# Mutating a nanobody against a DUF2508 family protein

The target is a DUF2508 family protein from Defluviitalea, possibly just one domain of it: MDLRTQWSSQYVHLDDQCLLSEIDKVKKDVESTQKWIEELENKKDSVEYLHKKMAKLAFGFAREKHQILSQEAHRRGLIS

The starting nanobody (VHH), numbered sequentially along the chain: QVQLQESGGGLVQAGGSLRLSCAASGRTFGIYVMGWFRQAPGKEREFVAAVMWSDGRAYYADSVKGRFTISRDNAKNTVFLQMNSLKPEDTAVYYCAGLYRVSSGGTETPVGYWGKGTQVTVSS

All structures and outcomes here are computed predictions, not experimental measurements.

## Alanine 50 to tyrosine

With alanine 50 to tyrosine, predicted association with the target deteriorates sharply. In CDR2, Ala50 only grazes target Leu57, and the mutant cannot be placed reliably. There is probably too little room for a ring, and the starting design remains the incumbent.

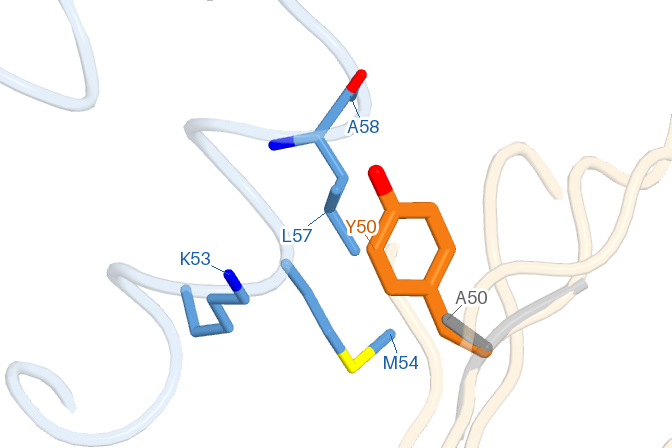
Alanine 50 to tyrosine, overlaid on the earlier pose near target Met54 and Leu57, with the old side chain gray, the new one orange and target residues blue. These views use one predicted model apiece and draw its polar contacts as dashes; the discussion ignores those that don't recur across predictions.

## Serine 54 to arginine

The predicted effect of serine 54 to arginine is improved engagement, making this mutant the incumbent. Ser54, in CDR2, hardly reaches target Phe61, whereas the longer arginine forms a salt bridge with target Glu22. That pairing apparently outweighs repulsion from the target's nearby Lys25 and Lys65.

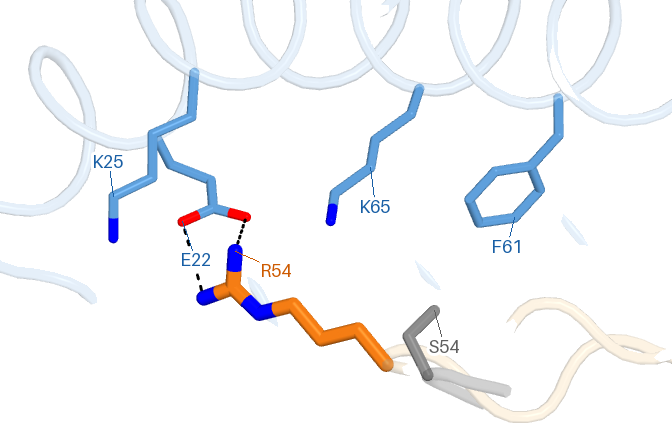
Serine 54 to arginine, with target Glu22, Lys25, Phe61 and Lys65.

## Glycine 35 to valine

Against the incumbent, glycine 35 to valine greatly lowers predicted affinity. Gly35, in CDR1, brushes target Met54, and no dependable binding mode emerges with valine. A branched side chain may fill space the methionine needs, so glycine stays.

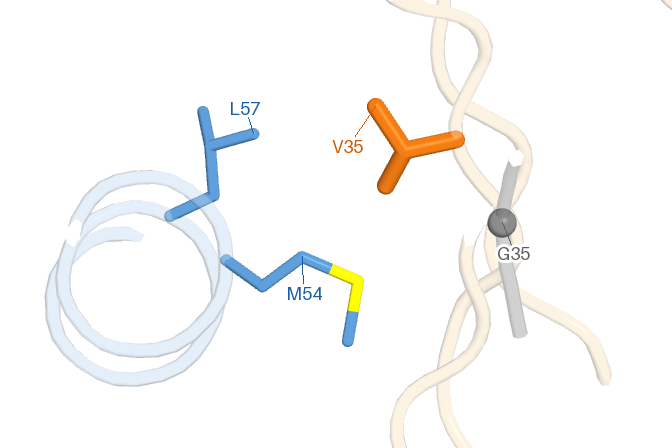
Glycine 35 to valine, beside target Met54 and Leu57.

## Tyrosine 32 to asparagine, arginine 54 to lysine, leucine 99 to tyrosine

One would expect this triple mutant to bind far more weakly than the incumbent, so it is dropped. Tyr32 in CDR1 rests against target Asp29 and Thr33 and hydrogen-bonds to the Asp29 backbone. Arg54 pairs with target Glu22, and Leu99 in CDR3 nestles among target Trp36, His51, Met54 and Ala55. The mutant's placement is uncertain, and we cannot separate the effects of a lost ring, a shorter cation and added bulk.

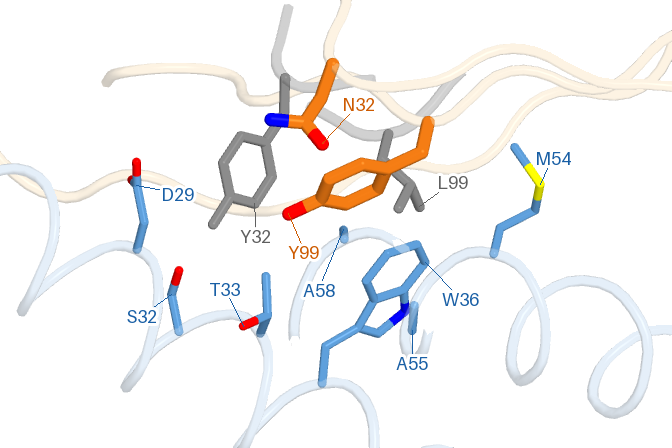
Leucine 99 to tyrosine and tyrosine 32 to asparagine, with target Asp29, Thr33, Trp36 and Met54.

## Glycine 35 to arginine, arginine 57 to histidine, glycine 112 to proline

This mutant is predicted to bind much less avidly than the incumbent and is discarded. Arg57 in CDR2 lies against target Leu3 and Phe61, while Gly112 in CDR3 skims target Trp36 and His51. No trustworthy complex results. Crowding target Met54 from position 35 would fit the valine result, but either other mutation could contribute.

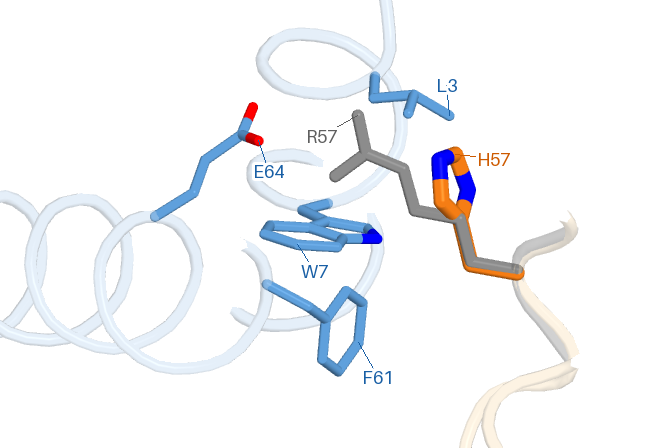
Arginine 57 to histidine, overlaid on the earlier pose near target Leu3, Phe61 and Glu64.

## Tyrosine 32 to proline, arginine 57 to lysine, proline 110 to leucine

With these three mutations, modelled association deteriorates badly, and the incumbent stands. They alter the binder's contacts with target Asp29 and Thr33 (from Tyr32), Leu3 and Phe61 (from Arg57), and Ser32 and Trp36 (from Pro110 in CDR3). The mutant has no convincing docked position. Moving prolines could reshape two loops, though no single mutation can be blamed.

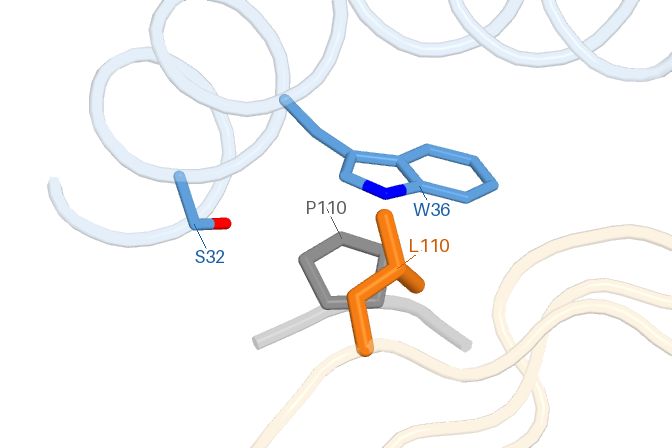
Proline 110 to leucine, overlaid on the earlier pose near target Ser32 and Trp36.

## Glutamate 108 to threonine

The computed effect of glutamate 108 to threonine is engagement comparable to the incumbent's, and it is not adopted. Both side chains at this CDR3 position make only glancing contact with target Ser32, suggesting that the charge contributes little. Binder Trp114 gains a hydrogen bond to target His51 without evident benefit.

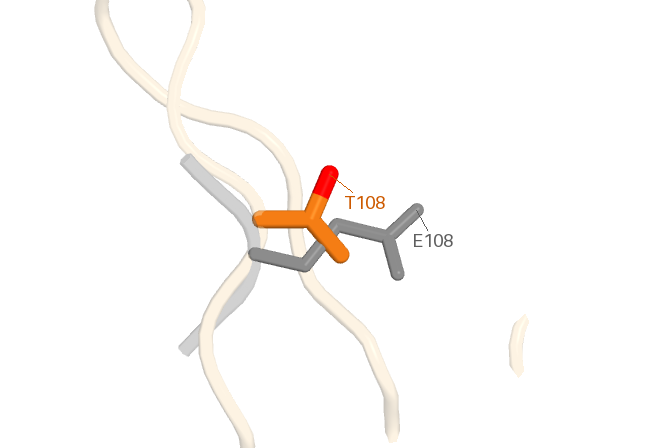
Glutamate 108 to threonine, with no target residue close enough to draw.

## Tyrosine 32 to phenylalanine, aspartate 55 to glutamate, glutamate 108 to glutamine

Together these mutations raise predicted affinity over the incumbent, and all three are carried forward. Phe32 gives up the hydrogen bond to the target's Asp29 backbone but still touches Asp29 and Thr33, adding Ala58. Glu55 in CDR2 keeps the aspartate's contact with target Phe61 and its salt bridge to Lys65.

Gln108 now meets target Lys28 and hydrogen-bonds to Asp29 and Ser32. A neutral amide should suit an acidic neighbor better than glutamate does, but the credit belongs to the set. Elsewhere, binder Leu99 loses contact with target His51 and Met54, while binder Trp114 gains a hydrogen bond to His51.

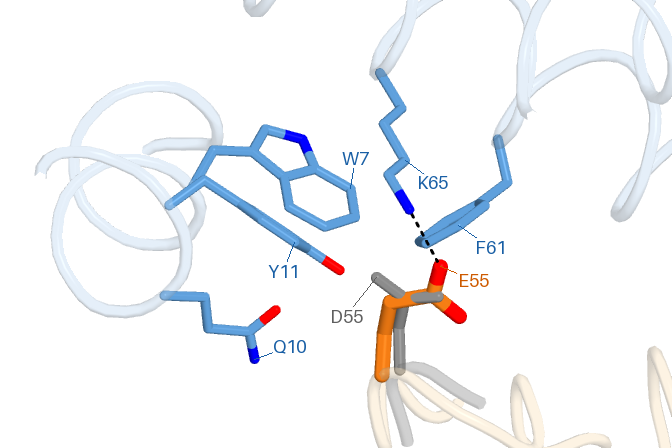
Aspartate 55 to glutamate, with target Trp7, Phe61 and Lys65.

## Glycine 98 to proline

One would expect glycine 98 to proline to bind far more weakly than the incumbent. In CDR3, Gly98 lightly touches target His51 and Met54, and proline retains only the latter. Despite some new contacts elsewhere, binder Gln108 loses both hydrogen bonds and Ala97 loses target Met54. Proline's restricted backbone may distort the loop, so glycine stays.

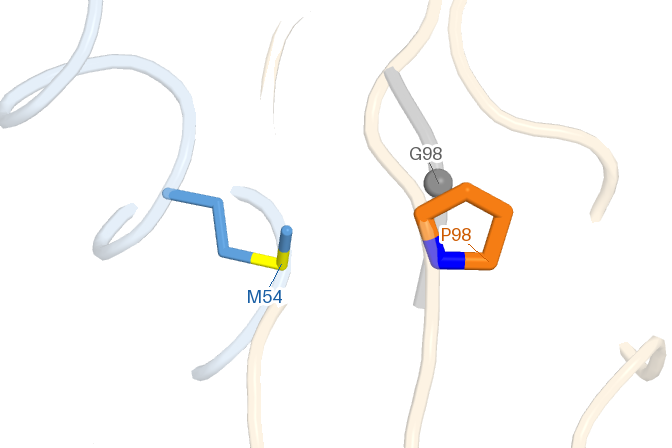
Glycine 98 to proline, beside target Met54.

## Tyrosine 59 to glycine

The tyrosine 59 to glycine mutant is predicted to bind much less avidly than the incumbent and is set aside. The CDR2 tyrosine covers target Leu57, while glycine scarcely reaches Leu57 or Phe61. Binder Phe47 also loses target Leu57, and Glu55 loses Phe61. Removing the ring probably uncovers this hydrophobic patch, and gains elsewhere do not compensate.

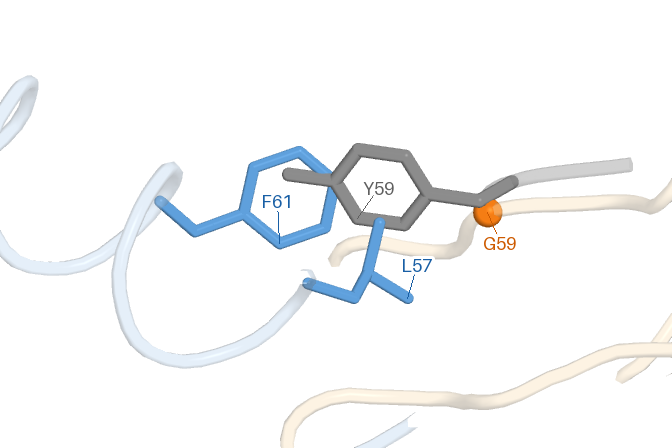
Tyrosine 59 to glycine, with target Leu57 and Phe61.

## Glutamate 55 to lysine

With glutamate 55 to lysine, predicted association deteriorates severely, so the incumbent stays. Glu55 leans on target Phe61 and pairs with Lys65. The mutant has no reliable pose, plausibly because reversing the charge turns that attraction into repulsion.

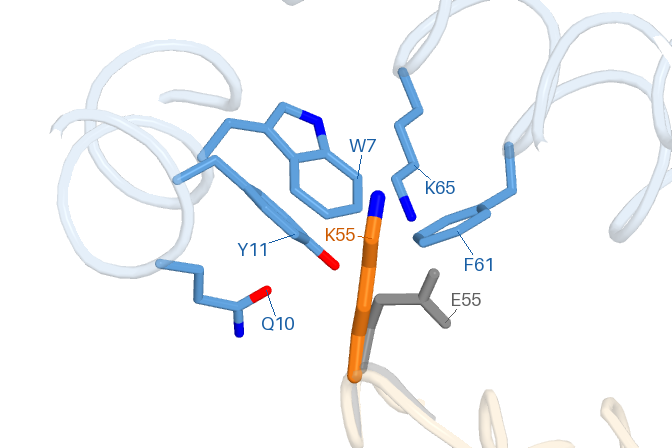
Glutamate 55 to lysine, overlaid on the earlier pose near target Trp7, Phe61 and Lys65.

## Arginine 57 to leucine, proline 110 to arginine, glycine 112 to lysine

The predicted effect of this trio is greatly reduced engagement, and none of it is kept. Leucine cannot make Arg57's salt bridge with target Glu64, and positions 110 and 112 bring long cations to sites beside target Trp36. Any of these could matter, but the modelled complex is too uncertain to say which.

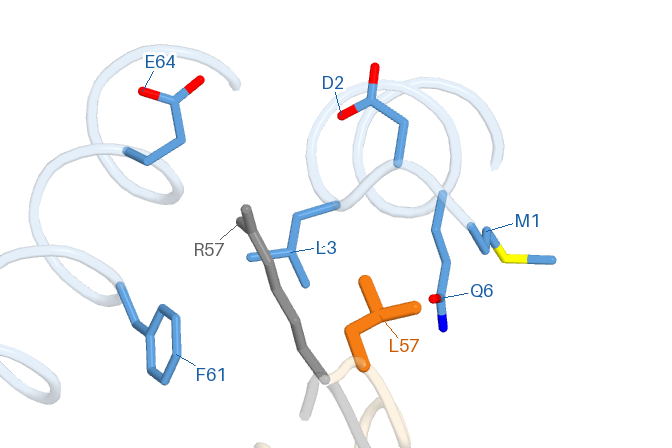
Arginine 57 to leucine, with target Leu3, Phe61 and Glu64.

## Proline 110 to phenylalanine

With the incumbent as baseline, proline 110 to phenylalanine raises predicted affinity and is carried forward. Phe110 keeps proline's contacts with target Ser32, Thr33 and Trp36 and adds a backbone hydrogen bond to Trp36. Binder Leu99 also gains target Ala55, though Arg101 loses some packing against Asp29. The broad nonpolar ring and the new bond may both help.

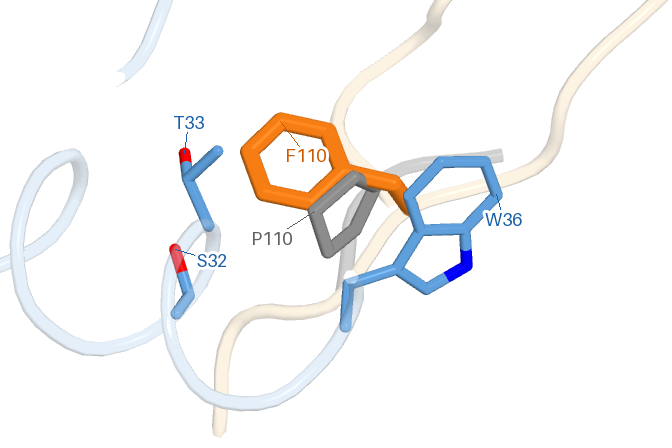
Proline 110 to phenylalanine, with target Ser32, Thr33 and Trp36.

## Phenylalanine 110 to histidine

One would expect phenylalanine 110 to histidine to bind more weakly than the incumbent. Histidine touches the same target residues and hydrogen-bonds to Ser32, but the backbone bond to Trp36 disappears, as does binder Val33's contact with target Ala58. A smaller, polar ring seems a poorer partner for the tryptophan, so phenylalanine stays.

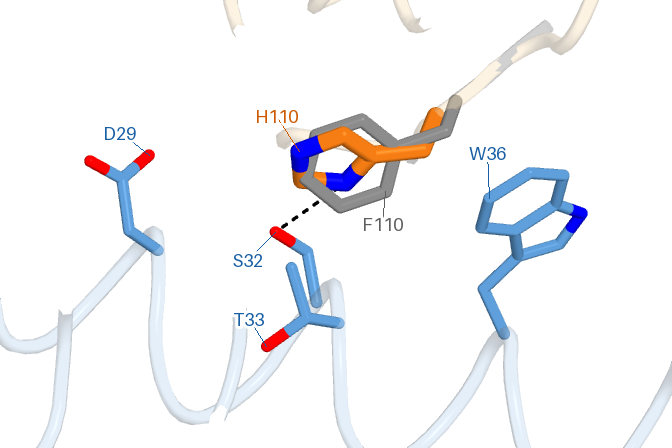
Phenylalanine 110 to histidine, with target Ser32, Thr33 and Trp36.

## Leucine 99 to isoleucine

The leucine 99 to isoleucine mutant is predicted to bind far less avidly than the incumbent and is not kept. Isoleucine retains target Trp36 and Met54 but trades His51 and Ala55 for Ala58. The whole binder shifts, pulling its Phe32 off target Asp29 and Thr33. Since the two side chains are isomers, branching next to the backbone is the likely problem.

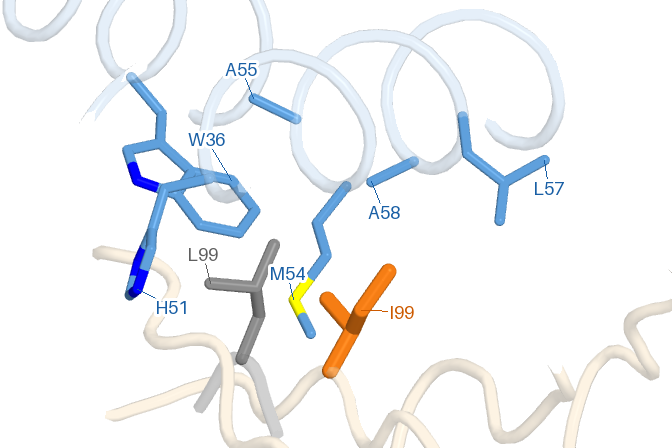
Leucine 99 to isoleucine, among target Trp36, His51, Met54, Ala55 and Ala58.

## Glutamate 55 to methionine

With glutamate 55 to methionine, modelled association deteriorates steeply, and the incumbent is unchanged. Glu55 sits against target Trp7 and Phe61 while pairing with Lys65. Methionine might suit those rings, yet the mutant cannot be positioned with confidence. Taken with the lysine result, this suggests that the negative charge itself matters.

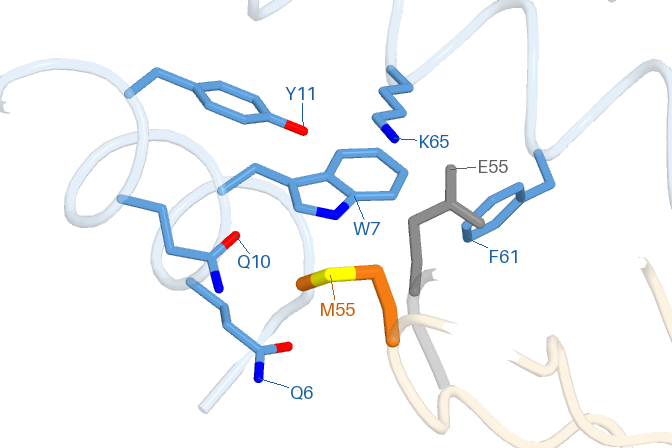
Glutamate 55 to methionine, with target Trp7, Phe61 and Lys65.

## The final design and what the target wants

The best design overall carries tyrosine 32 to phenylalanine, serine 54 to arginine, aspartate 55 to glutamate, glutamate 108 to glutamine and proline 110 to phenylalanine. It is predicted to bind far better than the start, with a confidently modelled interface.

Its sequence: QVQLQESGGGLVQAGGSLRLSCAASGRTFGIFVMGWFRQAPGKEREFVAAVMWREGRAYYADSVKGRFTISRDNAKNTVFLQMNSLKPEDTAVYYCAGLYRVSSGGTQTFVGYWGKGTQVTVSS

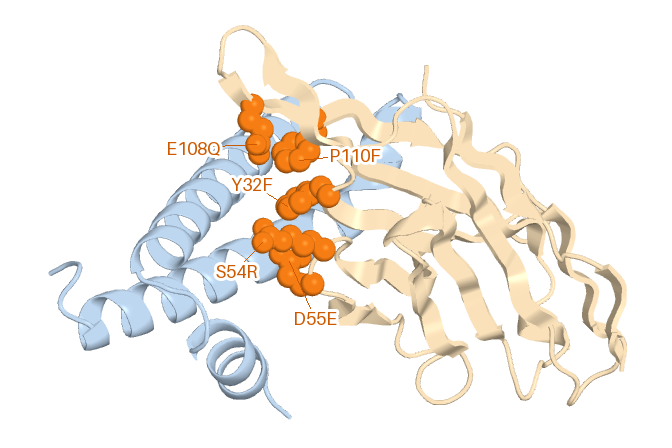
The final complex, with the target pale blue, the binder pale orange and side chains that differ from the start as orange spheres.

The predictions favor close nonpolar cover of the target's helical face at Trp36, Met54, Leu57 and Phe61. On the binder, that means leucine at 99, phenylalanine at 110 and tyrosine at 59. Phe32 and Met52 extend the cover, as do framework Phe37, Phe47 and Trp114, although those four are never varied.

Around that core, they favor arginine at binder position 54 for target Glu22 and an acid at 55 for target Lys65. Glutamine at 108 appears to suit target Asp29 and Ser32, but like Phe32 and Glu55 it is supported only as part of a set. Binder Arg101 keeps its salt bridge to target Asp29.

The predictions argue against bulk at binder Gly35 or Ala50, proline at 98, isoleucine at 99, stripping the side chain from 59, histidine in place of Phe110, and removing or reversing the charge at 55.